The starting design is an antibody Fv that sits across a loop and the neighboring helices of its target, a protein containing the putative catalytic core domain of the NTP pyrophosphohydrolase MazG. All structures and binding outcomes here are computed predictions, not assay measurements.

Target sequence: MEIKELLNQGRLIWGREKLSLSQIIVRLGKVFGDICRYERNAAKDKKSHTETELKKELGNIIFSTIRFCDDLGFDPEDCMKEAIKCQKKFKK

Starting design: VH: QVQLKESGPGLVAPSQSLSITCTVSGFSLTSNAVHWVRQPPGKGLEWLGVINTYGNTRYNSALMSRLSINRDNSKSQVFLKLNSLQTDDTAIYYCAREPKVILDLLDYWGQGTLVTVSA VL: DIQMTQSPASLSASVGETVTITCRASENIDKFVAWYQHKQGKSPQLLVYNADTLAEGVPSRFSGSGSGTQFSLKINSLQPEDFGSYYCQHFLGLPLTFGGGTKLEIK

A model of the two together, with the target as the first chain:
């Protein structure tokens, strides 16, 4: 699935209402907290600490990040290009 | 009261550059994105591009090599520049506001300015 | 890119009649369609967005409907001030594209 297709599917799910930067930050915190809870449950709840659950949490992080690029008016591919430029500066 | 007003050169020769200024009032360019749309005579509406509240731009892919959009927030002005004009760039040019809470909808438009590209 | 196909291209009707203009999207756009009225020499005006939500100040004789790929704008009890051109537009994403327009002439 290409990022353009993922954006179109996402827009059909989440709509066209614009989030503020504060709302975006709060939602990112929630999504990050979900994967933190997944790892915290490693010993406490083995039934919810599964490969399927991990795939879901990672997918939600990716999906949310692409949405927030779109809400801010950035092409997610351009954001990835900027991240690659940044990572290249830290090559060992 | 939300208003947008385009000011352009009227008549321009081919191969030259077109510059149009959109002056806005009743809202801030840091609160609302502004889009550009044109209508060639006897034809439909064509979206040209957008500058968002952060100053980021997106362009119609057919025109992006010739098109730029800039703004001056302190003057409440958005600028459209189209290079290497051809006669088929003759159109009425509009600027239009995107509302604060809905992406890519155009809730207020300017009256338009006719630009004729002719030798 | 999403294509918007609008019909009819032109329409003549009498004051007091009810008219319907239709618009088809080339792919699913859910409810993310807007309708504009454009009178020559004037600014285009937003009439309807999200398929069926009237913009502020628009008379209740205008209504929109549809979802997915099929959309309609209905004008009840046509008034003399309603003549002009009407356009649909999707706003699912960029680029924005418009229907070809409908010129409404009042007899």
């Amino acid at each position: 699935m290409e990022i353009k297709e993922l954006l179109n599917q996402g827009r059909l799910i989440w709509g066209r209402e614009k989030l503020s930067l504060s709302q975006i930050i709060v939602r990112l915190g929630k999504v990050f907290g979900d994967i933190c809870r997944y790892e915290r449950n490693a010993a406490k709840d083995k039934k919810s600490h599964t490969e399927t659950e991990l795939k879901k949490e990672l997918g939600n992080i990716i999906f949310s990040t692409i949405r927030f690029c779109d809400d801010l008016g950035f092409d997610p591919e351009d954001c990835m290009k900027e991240a690659i430029k940044c990572q290249k500066k830290f090559k060992k | 009261q939300v208003q947008l007003k385009e000011s352009g050169p009227g008549l321009v020769a081919p191969s030259q550059s077109l510059s149009i200024t959109c002056t806005v009032s009743g809202f801030s360019l840091t609160s609302n994105a502004v889009h550009w749309v044109r209508q060639p005579p006897g034809k439909g509406l064509e979206w040209l591009g957008v500058i968002n509240t952060y100053g980021n731009t997106r362009y119609n892919s057919a025109l992006m090599s010739r098109l730029s959009i800039n703004r001056d927030n302190s003057k409440s002005q958005v600028f459209l520049k189209l290079n290497s004009l051809q006669t088929d760039d003759t159109a009425i040019y509009y600027c239009a506001r995107e509302p604060k809470v809905i992406l890519d909808l155009l809730d207020y438009w300017g009256q338009g300015t006719l630009v004729t590209v002719s030798a | 890119d999403i294509q918007m196909t609008q019909s009819p291209a032109s329409l003549s009707a009498s004051v007091g009649e009810t008219v319907t203009i239709t618009c088809r999207a080339s792919e699913n756009i859910d409810k993310f369609v807007a309708w504009y009225q454009h009178k020559q020499g004037k600014s285009p005006q937003l009439l309807v967005y999200n398929a069926d939500t009237l913009a502020e100040g628009v008379p209740s004789r205008f209504s929109g409907s549809g979802s997915g790929t099929q959309f309609s704008l209905k004008i009840n009890s046509l008034q003399p001030e309603d003549f002009g051109s009407y356009y649909c537009q999707h706003f699912l994403g960029l680029p924005l594209t418009f229907g070809g327009g409908t010129k409404l002439e009042i007899k």

Numbering is sequential along each chain, and residues without a VH or VL label belong to the target. The VH CDR3 loop pairs its backbone with Arg16 and Lys18, while VL rests against Arg11, Leu12, Gly15 and Arg16. To one side, VH CDR2 meets Leu72 and Phe74. Each mutant is made from, and compared with, the best design so far, called the parent sequence.

VL Phe32His + VL Gly93Ser changes a ring lying against Gly15 and Arg16 and a glycine that grazes Arg11 and Arg16. The mutant is predicted to bind worse. It cannot be placed reliably on the target, so poorer packing by the smaller, more polar ring is only a possible cause.

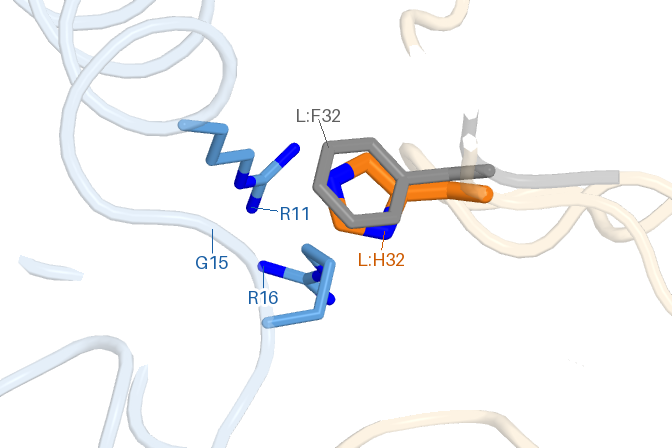
VL Phe32His, with the old side chain in gray, the new one in orange, and target Arg11, Gly15 and Arg16 in blue. Dashes in these pictures mark polar contacts in a single prediction; the text goes by what most predictions agree on, which may be fewer bonds.

In VH Leu103Val + VL Asn28Met, the original leucine contacts Arg16 and Lys18, and the asparagine touches Leu12. Predicted binding is about the same. Those contacts persist, and VL Leu92 now reaches Asn8. VH position 103 hydrogen-bonds to Arg16 backbone to backbone, which may help it accommodate a shorter side chain. The parent sequence stays.

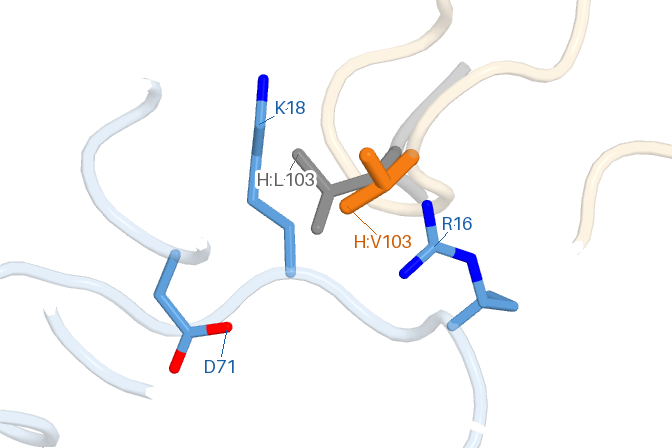
VH Leu103Val beside target Arg16, Lys18 and Asp71.

VH Glu98Lys + VL Leu92Trp replaces a glutamate at the edge of Lys18 and a leucine that leans on Arg11 and Leu12 while its backbone bonds to Arg16. The calculation strongly disfavors the pair. No dependable structure emerges, though repulsion between lysines and crowding by tryptophan are both plausible.

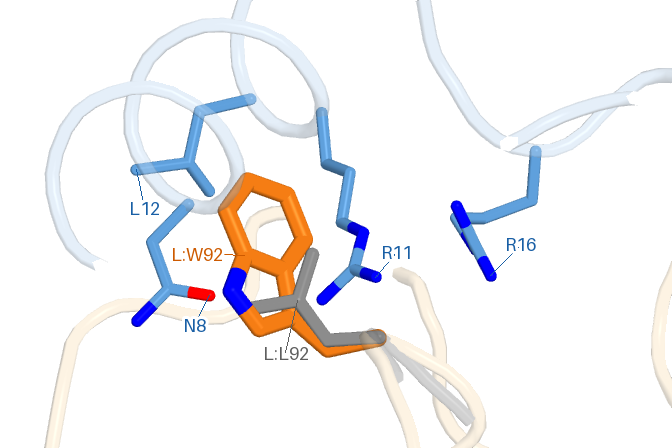
VL Leu92Trp laid onto the parent's pose, with target Asn8, Arg11, Leu12 and Arg16.

VH Asn56Met + VL Phe91Tyr alters a neighbor of Phe74 and a residue that holds Arg16 through packing and a backbone hydrogen bond. The pair is predicted to be tolerated, with no real gain, and is not kept. Both new residues repeat the old contacts, so the greasier chain and added hydroxyl seem to offer little.

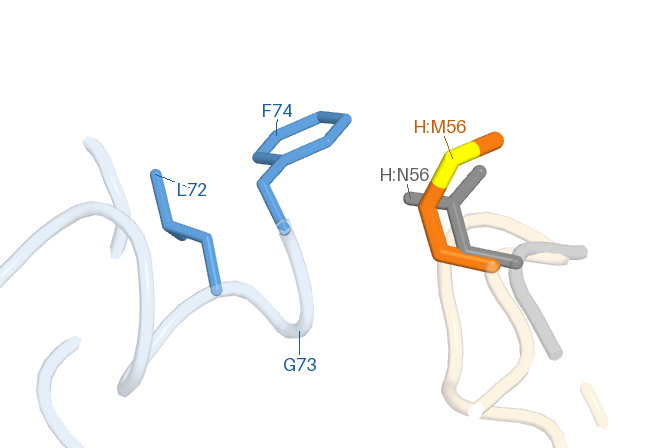
VH Asn56Met near target Leu72, Gly73 and Phe74.

VL Phe32Met + VL Leu92Pro exchanges the ring over Gly15 and Arg16 and the leucine against Arg11 and Leu12. Predicted binding is much weaker. The docking is uncertain, but proline could distort the backbone that bonds to Arg16, and methionine lacks a flat face to cover that arginine.

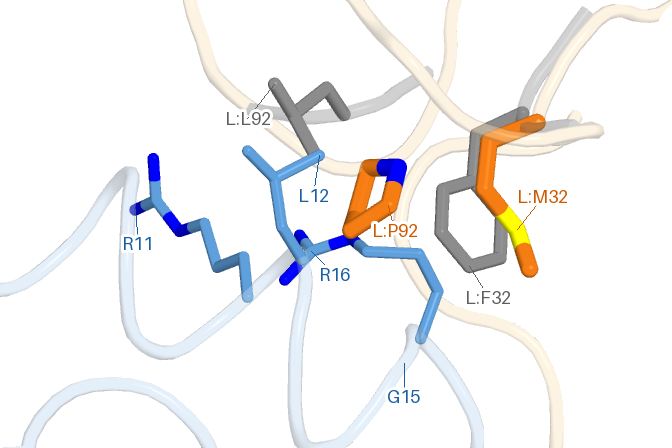
VL Leu92Pro and VL Phe32Met laid onto the parent's pose, with target Arg11, Leu12, Gly15 and Arg16.

VH Asn52Leu + VH Ile102Asp involves an asparagine bonded to the Leu72 backbone and an isoleucine that brushes Arg16 and Lys18. This mutant underperforms badly in silico and has no well-defined placement. Leucine's side chain cannot hydrogen-bond, and aspartate may unsettle the CDR3 loop, so either could be responsible.

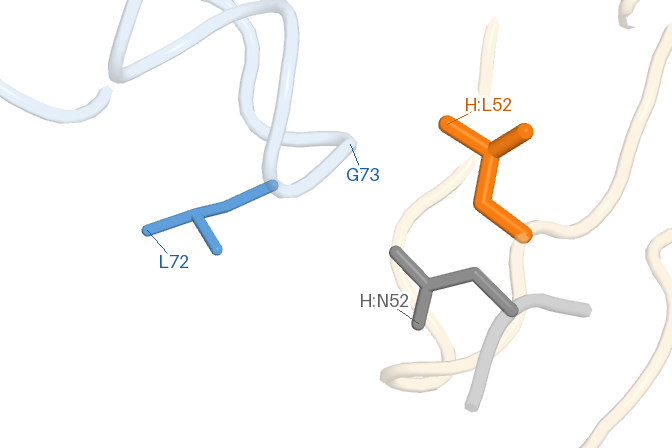
VH Asn52Leu next to target Leu72 and Gly73.

VH Leu103Ser + VH Asp104Asn changes the leucine lying along Arg16 and Lys18 and the aspartate that forms a salt bridge with Arg16. It is predicted to bind worse. There is no trustworthy pose to inspect, but neutral asparagine cannot make a salt bridge and serine offers little packing surface, so the hold on Arg16 probably suffers.

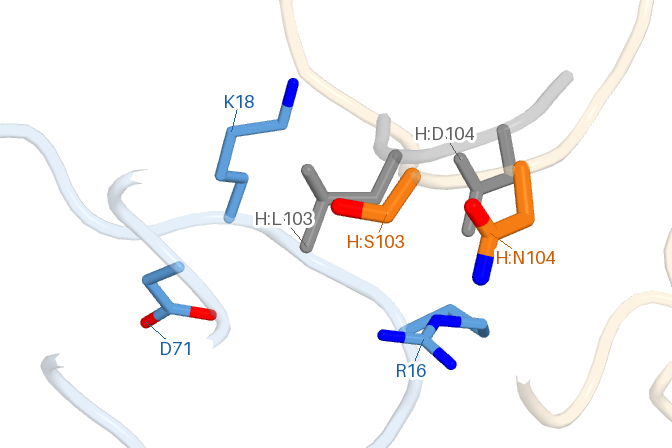
VH Leu103Ser and VH Asp104Asn with target Arg16, Lys18 and Asp71.

VL Ile29Thr + VL Asp30Leu affects two residues that only skim Leu12. The pair is predicted to be very damaging, and the complex becomes ill defined. Such faint contacts do not explain this; perhaps these residues maintain the shape of VL CDR1.

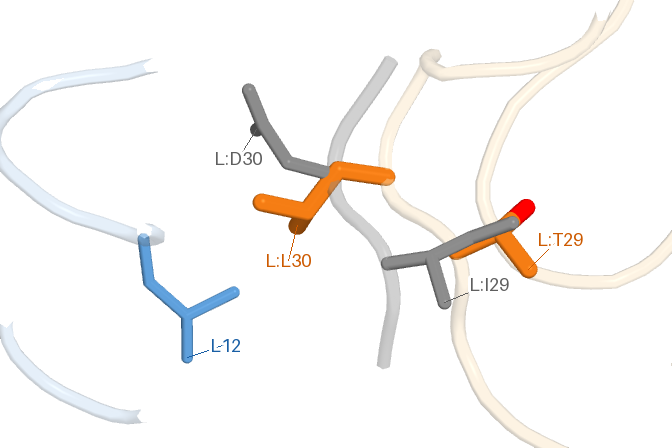
VL Asp30Leu and VL Ile29Thr near target Leu12.

VL Asp30Phe + VL Leu92Ile changes the same peripheral aspartate along with the leucine facing Arg11 and Leu12. Predicted binding is far weaker, with no settled orientation. Hydrophobic residues may suit VL position 30 poorly, or isoleucine's branch close to the backbone may disturb the bond to Arg16.

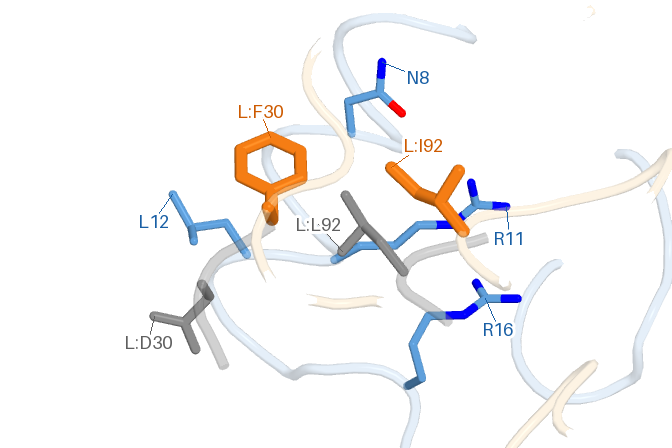
VL Leu92Ile and VL Asp30Phe with target Asn8, Arg11, Leu12 and Arg16.

VH Tyr54Phe + VH Leu103Gln replaces a tyrosine resting on Leu72 and the leucine beside Arg16 and Lys18. The calculation finds little difference, and the parent sequence stays. VH Phe54 extends to Phe74, and VH Gln103 keeps the old contacts while adding a hydrogen bond to the Asp70 backbone. However, VH Asn52 loses its bond to Leu72, so gains and losses may cancel.

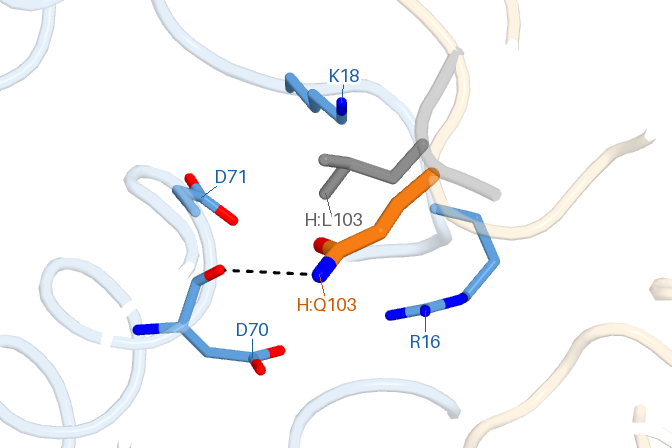
VH Leu103Gln among target Arg16, Lys18, Asp70 and Asp71.

VH Asn52Leu + VL Asp30Leu puts leucines in place of the asparagine bonded to Leu72 and the aspartate bordering Leu12. The mutant is strongly disfavored by the calculation, and its position is unresolved. Both substitutions have fared poorly with other partners, suggesting that polarity matters here, although neither is tested alone.

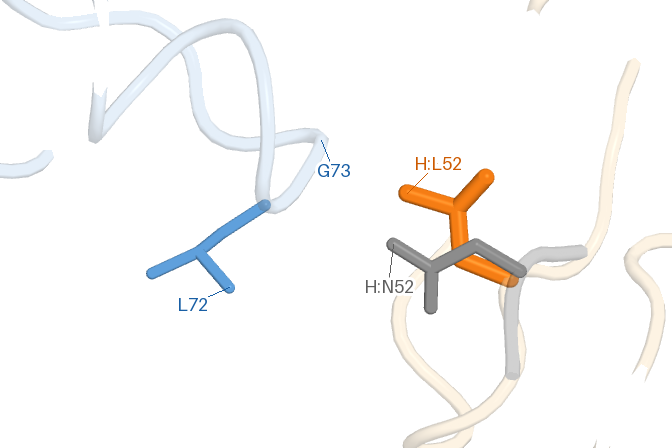
VH Asn52Leu laid onto the parent's pose, with target Leu72 and Gly73.

VH Asn52His + VH Leu103Gln changes the asparagine bonded to Leu72 and the leucine against Arg16 and Lys18. It outperforms the parent sequence by a wide margin in silico and takes its place. VH His52 settles against Gly73, VH Asn56 now bonds to the Leu72 backbone, and VH Tyr54 leaves Leu72. VH Gln103 again reaches the Asp70 backbone. Since that glutamine brings no net gain alongside VH Tyr54Phe, the histidine or the combination probably matters.

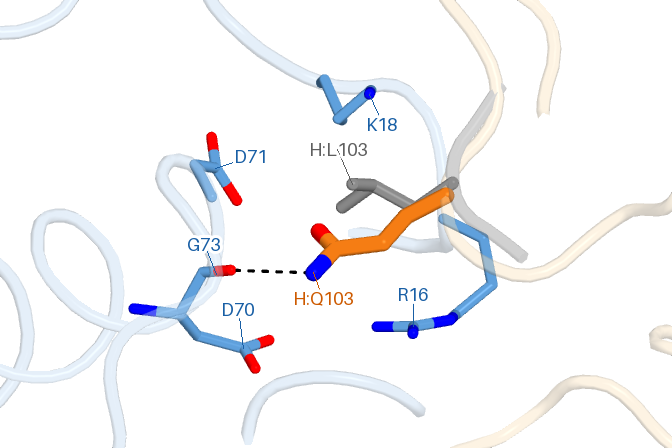
VH Leu103Gln with target Arg16, Lys18, Asp70, Asp71 and Gly73.

VH Gln103Arg + VL Phe32Glu puts charges in place of the glutamine linking Arg16 to Asp70 and the ring covering Gly15 and Arg16. Predicted binding is much weaker. VH Arg103 forms salt bridges with Asp70 and Asp71 but approaches Arg11 and Arg67. VL Glu32 loses Gly15, and VH Asp104 switches from Arg16 to Arg11. Repulsion and disruption around Arg16 likely outweigh the new bonds.

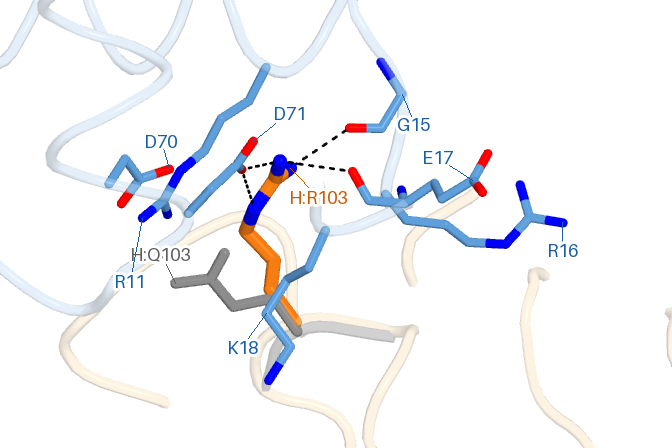
VH Gln103Arg amid target Arg11, Arg16, Lys18, Asp70 and Asp71.

VH His52Leu + VL Leu92His swaps the histidine on Gly73 and the leucine on Arg11 and Leu12. The mutant is predicted to bind far worse. VH Leu52 still meets Gly73 and VH Tyr54 regains Leu72, while VL His92 trades Leu12 for Asn8. Losing that hydrophobic contact may be costly, as may losing polarity at VH position 52.

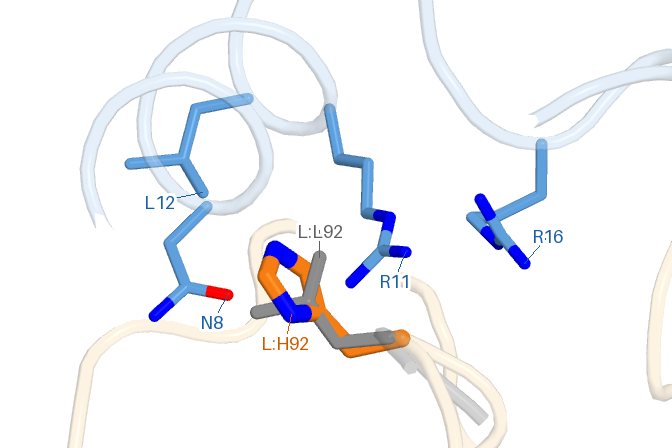
VL Leu92His beside target Asn8, Arg11, Leu12 and Arg16.

VH Glu98Leu + VL Phe32His changes a glutamate that, in this parent sequence, forms a salt bridge with Lys18, plus the ring over Gly15 and Arg16. The result underperforms severely in silico. VH Leu98 scarcely reaches Lys18, VL His32 keeps the ring's contacts, and VH Gln103 adds a bond to the Asp71 backbone. The lost salt bridge is a likely cause, though this histidine also appears in an earlier disfavored mutant.

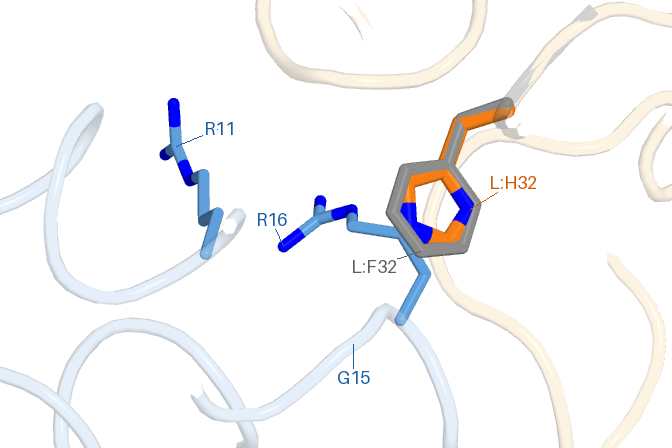
VL Phe32His near target Arg11, Gly15 and Arg16.

VH Pro99Asn + VL Leu92Phe replaces a proline that grazes Lys18 and the leucine against Arg11 and Leu12. The pair is predicted to be advantageous, and this mutant becomes the parent sequence. The backbones of VH Asn99 and VH Lys100 now bond to Lys18, and VH Val101 meets Glu17. VL Phe92 adds Asn8 while keeping Arg11, Leu12 and the bond to Arg16. Removing proline may let the loop adjust, and phenylalanine may cover the helix better, but their contributions cannot be separated.

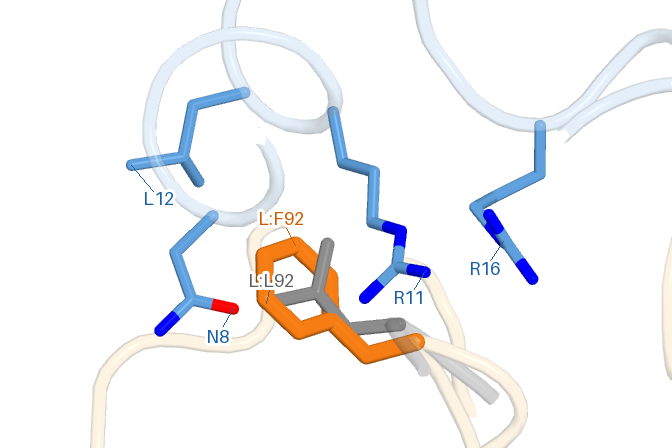
VL Leu92Phe with target Asn8, Arg11, Leu12 and Arg16.

VH Val101Lys + VL Asn50Tyr alters a valine that touches Glu17 and pairs backbones with Lys18, and an asparagine with no consistent target contact. Predicted binding is essentially unchanged, so neither substitution is kept. VH Lys101 retains the backbone bond but loses Glu17, which now hydrogen-bonds to VL Tyr50. VH His52 gains a bond to Gly73, and VH Gln103 touches Asp71. The backbone pairing may be what counts at VH position 101.

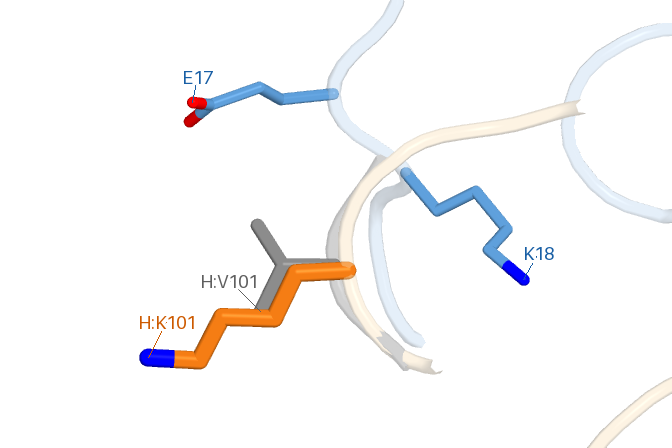
VH Val101Lys alongside target Glu17 and Lys18.

VH Arg58Gln + VL Gly93Pro changes an arginine lying against Asp75 and the glycine near Arg11 and Arg16. The calculation heavily disfavors it. VH Gln58 merely brushes Gly73, although VL Pro93 meets Asn8 and VH Gln103 gains bonds to Arg11 and Asp70. Losing the positive charge near Asp75, or stiffening VL CDR3, may account for the drop.

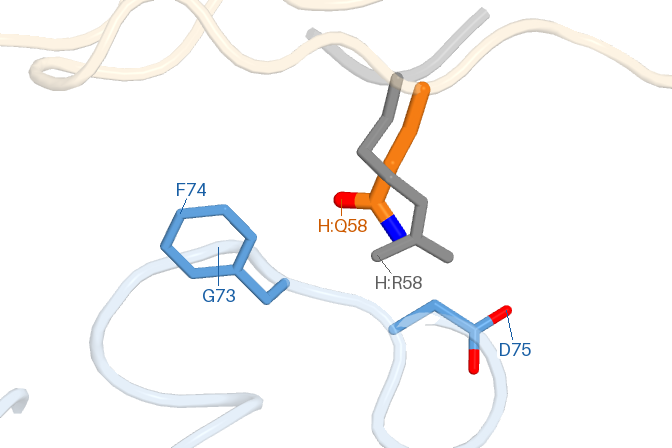
VH Arg58Gln near target Gly73, Phe74 and Asp75.

The best design overall carries VH Asn52His + VH Pro99Asn + VH Leu103Gln + VL Leu92Phe. It is predicted to bind far better than the starting design, and its interface is modelled with moderate confidence.

Final design: VH: QVQLKESGPGLVAPSQSLSITCTVSGFSLTSNAVHWVRQPPGKGLEWLGVIHTYGNTRYNSALMSRLSINRDNSKSQVFLKLNSLQTDDTAIYYCARENKVIQDLLDYWGQGTLVTVSA VL: DIQMTQSPASLSASVGETVTITCRASENIDKFVAWYQHKQGKSPQLLVYNADTLAEGVPSRFSGSGSGTQFSLKINSLQPEDFGSYYCQHFFGLPLTFGGGTKLEIK

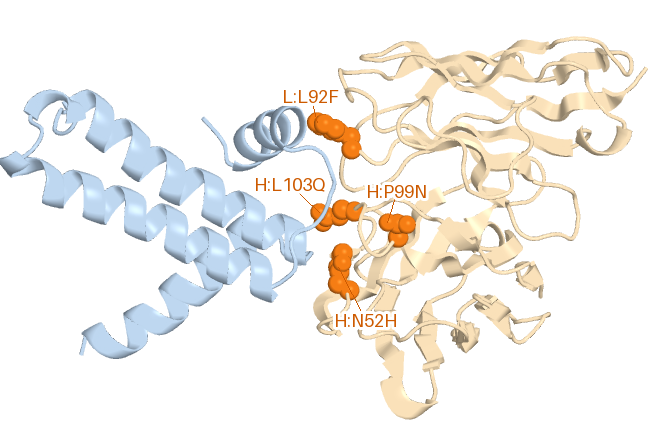
The whole final complex, with the target in pale blue, the binder in pale orange and side chains that differ from the start as orange spheres.

The predictions favor a binder that surrounds Arg16 and Lys18. Acidic side chains at VH positions 104 and 98 pair with their respective charges, while backbone hydrogen bonds come from VH positions 99, 100, 101 and 103 and VL positions 91 and 92. Around that center, the favored side chains are phenylalanine at VL 32, phenylalanine or tyrosine at VL 91, phenylalanine at VL 92 to cover Leu12, asparagine at VH 99, and glutamine at VH 103 to reach Asp70. The stretch from Leu72 to Asp75 is best matched by polar partners: VH His52, VH Asn56 and VH Arg58.

Because substitutions come in pairs, the warnings are provisional. The predictions argue against removing the acids that hold Arg16 and Lys18, replacing VL Phe32 or VL Gly93, and placing leucine at VH 52, arginine at VH 103 or hydrophobic residues at VL 30. At VL 92, tryptophan, proline, isoleucine and histidine all appear in strongly disfavored mutants. Extra contacts alone do not ensure better predicted binding, especially when they come at the expense of the network around Arg16 and Lys18.